Editing an antibody against the ribosomal silencing factor RsfS

The target, RsfS from a Tissierellia bacterium: MNSNDIARLMMKKLKERQGEDLLAYDISTASLGADVLVIATGRNTRHASALADELAELGRDSGLTLASREGRASGGWILLDFESIIVNVLDPQNRDYYALERLWKEYPLLDESSQY

The starting antibody Fv, with heavy and light chains: VH: QVQLQQSDAELVKPGASVKISCKASGYTFTNNAYHWVKQKPEQGLEWIGYIKLSNGDIKYNEKFKGKATLTADKSSSTAYMQLNSLTSEDSAVYFCKMGRKQYWGQGTTLTVSS VL: DIVMTQSQKFMSTSLGNRVSVTCKASQNGLYLIAWFQQKPGQSPKTLIYSFNFRHSGVPDRFTGSGSGTDFTLTINNVQSEDLAEYFCQQEVYFPLTFGGGTKLEIK

Folding the sequences together gives this model.
Amino acid sequence: MNSNDIARLMMKKLKERQGEDLLAYDISTASLGADVLVIATGRNTRHASALADELAELGRDSGLTLASREGRASGGWILLDFESIIVNVLDPQNRDYYALERLWKEYPLLDESSQY
Amino acid sequence: QVQLQQSDAELVKPGASVKISCKASGYTFTNNAYHWVKQKPEQGLEWIGYIKLSNGDIKYNEKFKGKATLTADKSSSTAYMQLNSLTSEDSAVYFCKMGRKQYWGQGTTLTVSS
Amino acid sequence: DIVMTQSQKFMSTSLGNRVSVTCKASQNGLYLIAWFQQKPGQSPKTLIYSFNFRHSGVPDRFTGSGSGTDFTLTINNVQSEDLAEYFCQQEVYFPLTFGGGTKLEIK
Repeated sequence: MNSNDIARLMMKKLKERQGEDLLAYDISTASLGADVLVIATGRNTRHASALADELAELGRDSGLTLASREGRASGGWILLDFESIIVNVLDPQNRDYYALERLWKEYPLLDESSQY
Repeated sequence: QVQLQQSDAELVKPGASVKISCKASGYTFTNNAYHWVKQKPEQGLEWIGYIKLSNGDIKYNEKFKGKATLTADKSSSTAYMQLNSLTSEDSAVYFCKMGRKQYWGQGTTLTVSS
Repeated sequence: DIVMTQSQKFMSTSLGNRVSVTCKASQNGLYLIAWFQQKPGQSPKTLIYSFNFRHSGVPDRFTGSGSGTDFTLTINNVQSEDLAEYFCQQEVYFPLTFGGGTKLEIK
């Protein structure tokens, strides 16, 4: 299963667990060396943490190595580094404040014809 | 253990070419990008470019276009940088670095001497 | 090109102190910053990368921070093995560019 396929499974899981404002960018031509960047919003810090826990398990079950997991902004921004996939789960306040999608807006969404 | 092993130091004449290798071990090579970096003692670090093996993407710093050519061999897990038309300004230590895993090779010293 | 400036070329401190190595980008933008440590005669070692991830095996006394154009590597509880040169690099805009370096001395 390639990075895009695993990221699509992550997006499906996020939707099932009621994550919001889901984005997956194809960053394979960016300098970071990762293929996909996922951004999701949990309803609050606790929900964001629960979403991150689900994705950590899914990544492991998909054969990815979780190289790093970090919490920031009092737990309202959780980062998962799966090497080929980078995941950001934020609560609504931090999603709006950091606006991470601005870094990646020039890169295509993983599924151009649909939003997650 | 993840390791990047670079080829040995080179002493070459002006006008020659050299091909520096960077062999990855302890990691699946095709999920990574290789960056190349030049270091001169008085000039710090300069990014030369990268090659990403999963999709073949290559980017060069404009300063090194025509000087450097980046290639890779997936079967041997080895990235290469060829430097052409060498002058004394090309004398430096050259590093490879993994883009995502962020491990550095040990460096290859290039001396261009007449 | 984005110029990354480390205005302090040299810093001196004592064991156990907190030090801050600074790095400034020449233009407004959105940045991801890597920080590298290089000891004399050695290759660089990655401390901090991308979204301020700490690299494998790097002690948590090393942290990256900053926003806008101003970025900082903080070293808490400085140890004798922290004697090194420290470089920043911006990871977003091509060509990727490094700061000029900051040499840290331990008294």

The site spans the target's I27 to D35 loop, strands carrying E70, W77, L79 and D81, a loop at E83, and a helical stretch including L103 and W104. Numbering runs sequentially along each chain. All structures and binding effects here come from computation, not measurement.

Does light Y31S/F53D make the starting design a better binder? Y31 grazes the target's L103, and F53 lies against its S68, E70, L79 and D81. No, the prediction is far worse, with no reliable pose. Aspartate beside two target acids may be repelled, though Y31S could contribute.

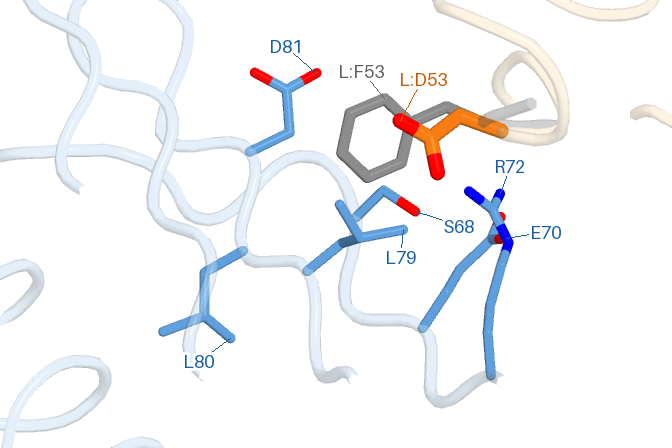
Light F53D, overlaid on the earlier pose near the target's E70, L79 and D81, with the old side chain gray, the new orange and the target blue. Only one of the repeated predictions is pictured each time, with dashes for its possible hydrogen bonds; the text goes by what most predictions agree on, which may be fewer bonds.

Suppose light S50N/E91R were introduced, where S50 brushes the target's L32 and the E91 backbone hydrogen-bonds to its S31. What would happen to binding? It would likely weaken greatly, and the model finds no convincing pose. Both replacements are larger and may crowd the target loop.

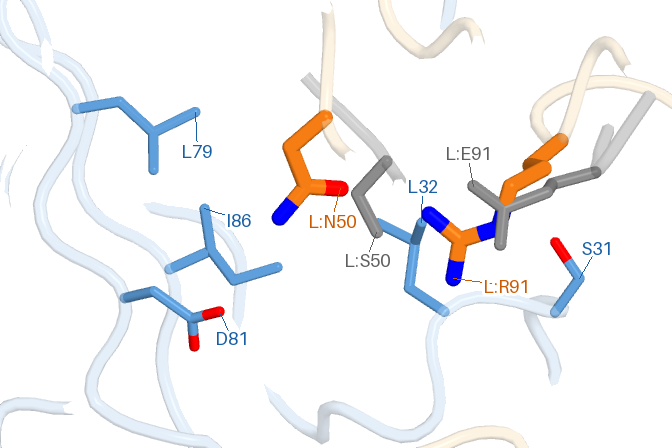
Light S50N/E91R near the target's S31 and L32.

Is binding lost with heavy K52R and light L30P? K52 hydrogen-bonds to the backbone of the target's S28 and A34 and salt-bridges to D35, while L30 rests on its R102 and L103. No, a gain is predicted, and this becomes the best design so far. Arginine keeps the salt bridge and packs on G33 and A34, proline keeps leucine's partners, and heavy T28 and N31 now hydrogen-bond to the target's E83. Arginine's flat tip may suit the loop, or proline may stiffen the antibody.

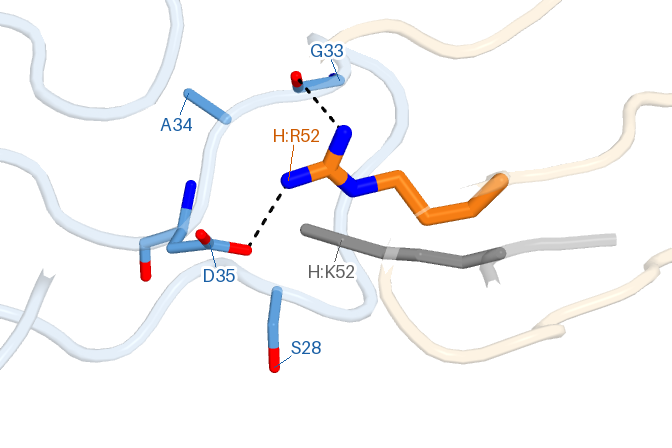
Heavy K52R with the target's S28, G33, A34 and D35.

Do heavy R100S and light P30M improve on that? R100 shares a backbone hydrogen bond with the target's L32, packs on L32, G33 and I86, and salt-bridges to D81; P30 meets its R102 and L103. No, the candidate is predicted to be far worse and has no dependable pose. Serine gives up charge and reach, and methionine adds flexibility, but their effects cannot be separated.

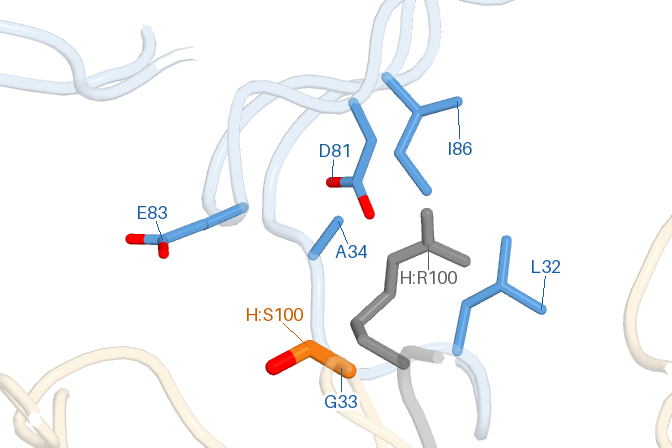
Heavy R100S near the target's L32, D81 and I86.

What if heavy R52L/R100Y replaced the arginines that pair with the target's D35 and D81? Binding would probably fall sharply, and no pose stands out. Losing two positive charges at once against an acidic surface is a plausible cause.

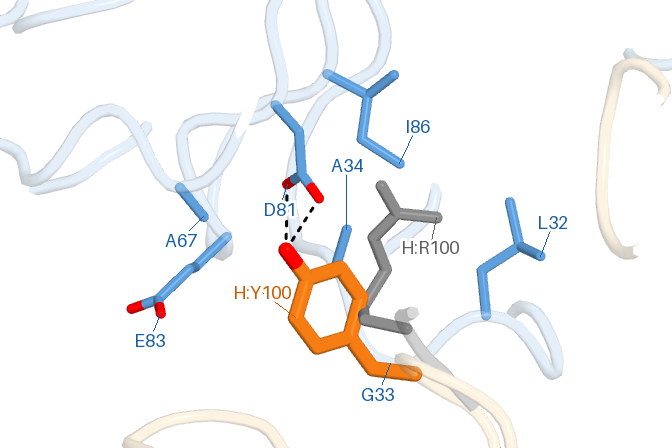
Heavy R100Y near the target's L32, D81 and E83.

Does binding suffer with light P30L/F53Y? P30 sits on the target's R102 and L103, and F53 covers its E70, G71, W77 and L79. Yes, predicted binding declines steeply, leaving the pose uncertain. Leucine 30 was accommodated in the starting design, so suspicion falls on tyrosine's hydroxyl, which may not fit against the strands.

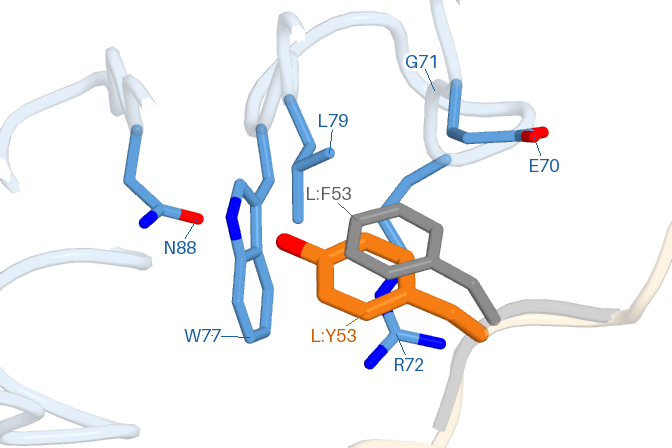
Light F53Y, overlaid on the earlier pose near the target's E70, W77 and L79.

Do heavy D57L and light V92I make a better binder? The old residues only skim the target's T29 and L103, respectively. Yes, they do in the model, and the candidate becomes the best design so far. L57 packs on T29 and I92 reaches W104, so extra nonpolar surface probably fills gaps at both places.

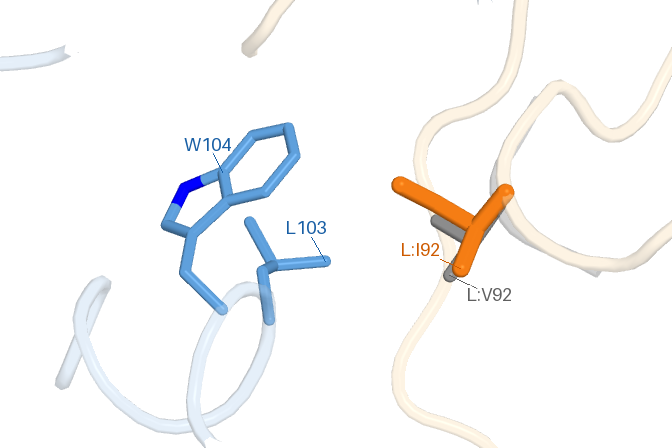
Light V92I with the target's L103 and W104.

Suppose heavy N31K and light N52I came next, where N31 hydrogen-bonds to the target's E83 and N52 hardly meets its R72. How would binding respond? Probably with little change at all, so neither edit is kept. K31 salt-bridges to E83 and I52 packs on R72 and W77, but heavy K101 loses its bonds to the target's S68 and E70. Gains and losses may cancel.

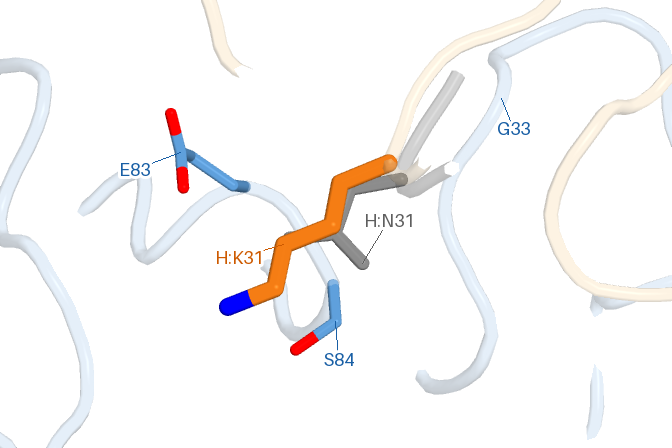
Heavy N31K beside the target's E83.

Is binding lost with heavy Y27L/Y50W? Y27 leans on the target's E83, while Y50 hydrogen-bonds to the backbone of its T29 and A30 and packs on A30 and S31. No, it is predicted to be preserved, though without a gain to carry forward. L27 makes no lasting contact and W50 packs on T29, perhaps making up for the lost hydrogen bonds with its broad ring.

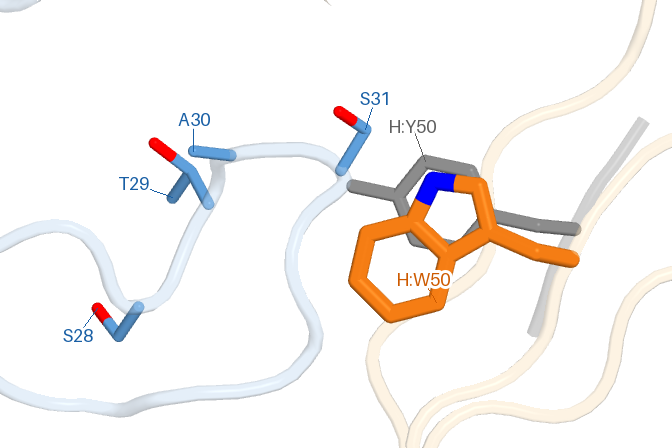
Heavy Y50W beside the target's T29, A30 and S31.

Do heavy R52K and light L32P strengthen the binder? R52 holds the target's G33, A34 and D35, and light L32 nestles against the target's L32, L103 and W104. No, the modelled binder is worse. Lysine makes several hydrogen bonds to the loop's backbone but lacks the D35 salt bridge, and proline retains only L103. Either the lost charge pair or the thinner hydrophobic packing could be responsible.

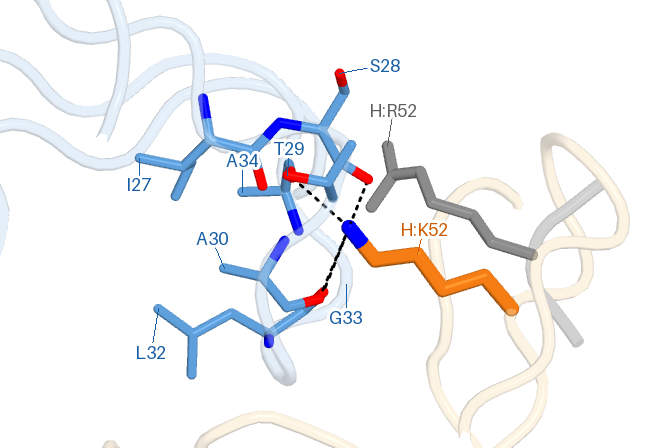
Heavy R52K with the target's I27, S28, G33 and A34.

Suppose heavy N31K were paired with light E91L, where N31 hydrogen-bonds to the target's E83 and the E91 backbone to its S31. What would binding do? It would likely improve greatly, making this the best design so far. K31 packs on E83, L91 keeps the backbone bond, and heavy Y27 gains a hydrogen bond to the target's D81. Since N31K brought no gain with its earlier partner, E91L is the likelier cause, though it is never tested alone. Leucine may avoid the cost of burying a charge near the target's L32.

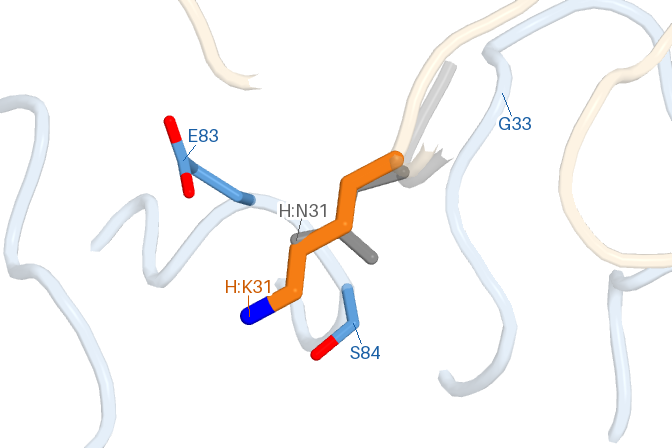
Heavy N31K near the target's G33, E83 and S84.

Does binding weaken with heavy Q102H and light Y31F, at positions that just brush the target's L32 and L103, respectively? Yes, the prediction declines. H102 has no stable target contact, and F31 still only grazes L103. Such small contact changes do not explain the result.

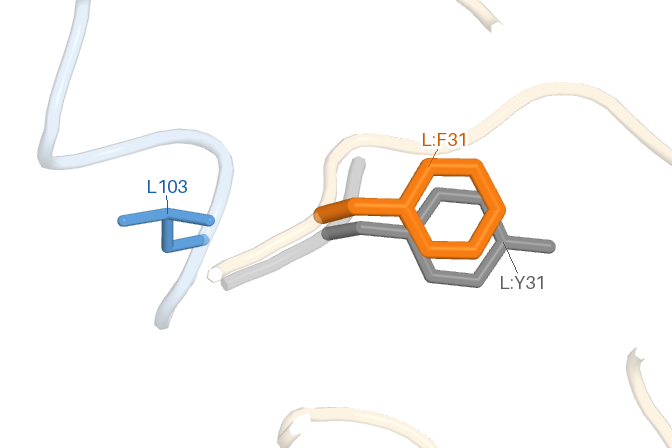
Light Y31F beside the target's L103.

Do heavy R100G and light F51Q give a better binder? R100 engages the target's L32, D81 and I86, and F51 packs on its W77, Y98, L100 and L103. No, predicted binding is about the same, and the edits are dropped. Both new residues make only faint contact, while heavy R52 adds hydrogen bonds to the target's backbone at I27, A30 and L32. That may compensate, and it means the loss of R100 alone cannot explain the earlier setbacks.

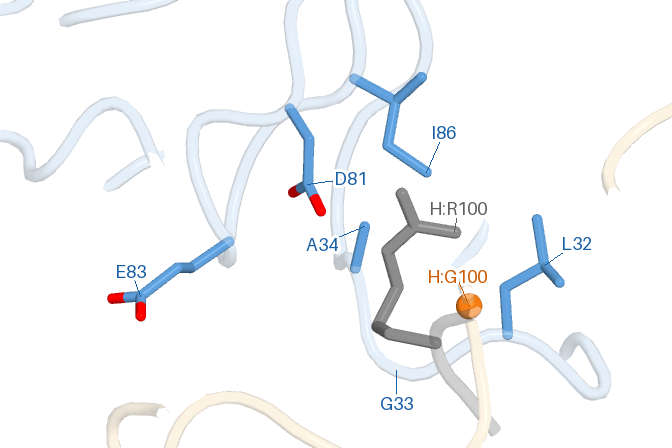
Heavy R100G near the target's L32, G33 and D81.

What would follow from light P30Y/L96H, where P30 packs on the target's R102 and L103 and L96 on its S31? Binding would probably be much weaker. Both new rings keep those partners, but heavy R100 loses its backbone bond to the target's L32, and light F94 leaves the target's A30. The bulkier side chains may nudge the antibody out of position.

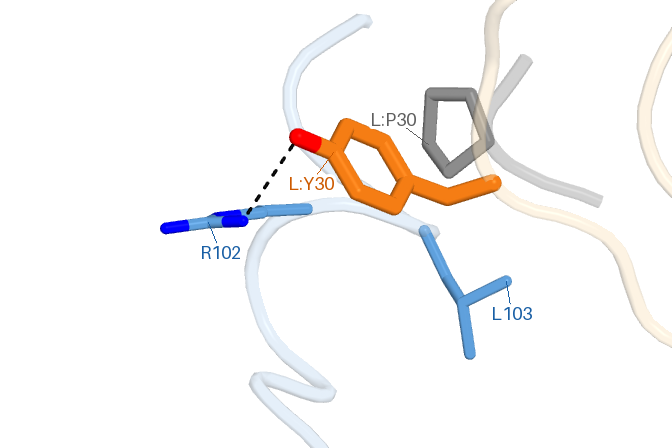
Light P30Y with the target's R102 and L103.

Is binding lost with heavy Y50Q and light L96V? Y50 hydrogen-bonds to the target's T29 and A30 and joins L96 in packing on its S31. Yes, a large decline is predicted. Q50 keeps only a bond to the A30 backbone, and V96 scarcely reaches S31. Shrinking both side chains probably leaves the target loop poorly supported.

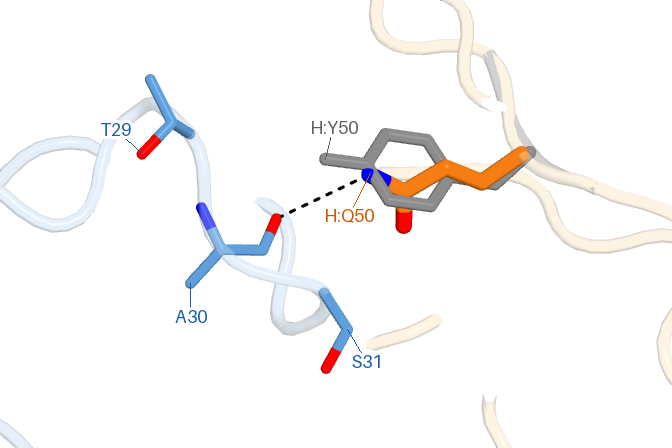
Heavy Y50Q beside the target's T29, A30 and S31.

Do heavy T28L and light L91F improve the binder? T28 hydrogen-bonds to the target's E83 through both backbone and side chain, and the L91 backbone bonds to its S31. No, the candidate is computed to be far worse. L28 has no persistent contact, while F91 keeps its bond and adds packing on the target's L32. Losing the hold on E83 may outweigh that addition, or the ring may be too large.

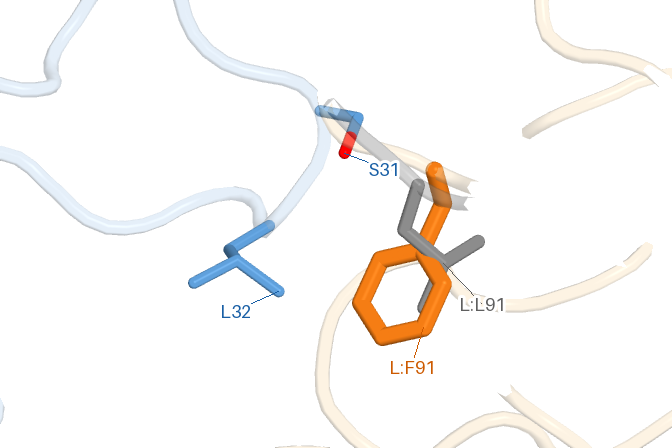
Light L91F with the target's S31 and L32.

The best design overall carries heavy N31K/K52R/D57L and light L30P/E91L/V92I. It is predicted to bind far better than the start, with a confidently modelled interface.

Its sequence: VH: QVQLQQSDAELVKPGASVKISCKASGYTFTKNAYHWVKQKPEQGLEWIGYIRLSNGLIKYNEKFKGKATLTADKSSSTAYMQLNSLTSEDSAVYFCKMGRKQYWGQGTTLTVSS VL: DIVMTQSQKFMSTSLGNRVSVTCKASQNGPYLIAWFQQKPGQSPKTLIYSFNFRHSGVPDRFTGSGSGTDFTLTINNVQSEDLAEYFCQQLIYFPLTFGGGTKLEIK

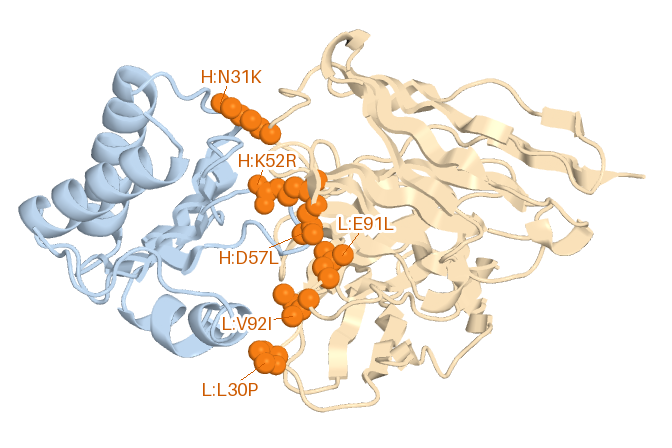
The final complex, with the target pale blue, the binder pale orange and side chains changed from the start as orange spheres.

The predictions favor a snug hold on the target's I27 to D35 loop: arginine at heavy 52 for D35 and the backbone, an aromatic ring at heavy 50, and leucines at heavy 57, light 91 and light 96. The target's acids are met by polar or positive partners, with heavy T28 at E83, heavy K101 at E70 and heavy R100 at D81, although the last can be lost in one combination. The target's L103 and W104 suit compact nonpolar residues, namely light P30, L32 and I92, and its strands suit phenylalanine at light 53.

Because edits came in pairs, the cautions are tentative. The predictions argue against aspartate or tyrosine at light 53, charged or bulky residues at light 91, removing both heavy R52 and R100, giving up the heavy T28 bonds, and shrinking the side chains around the target's S31.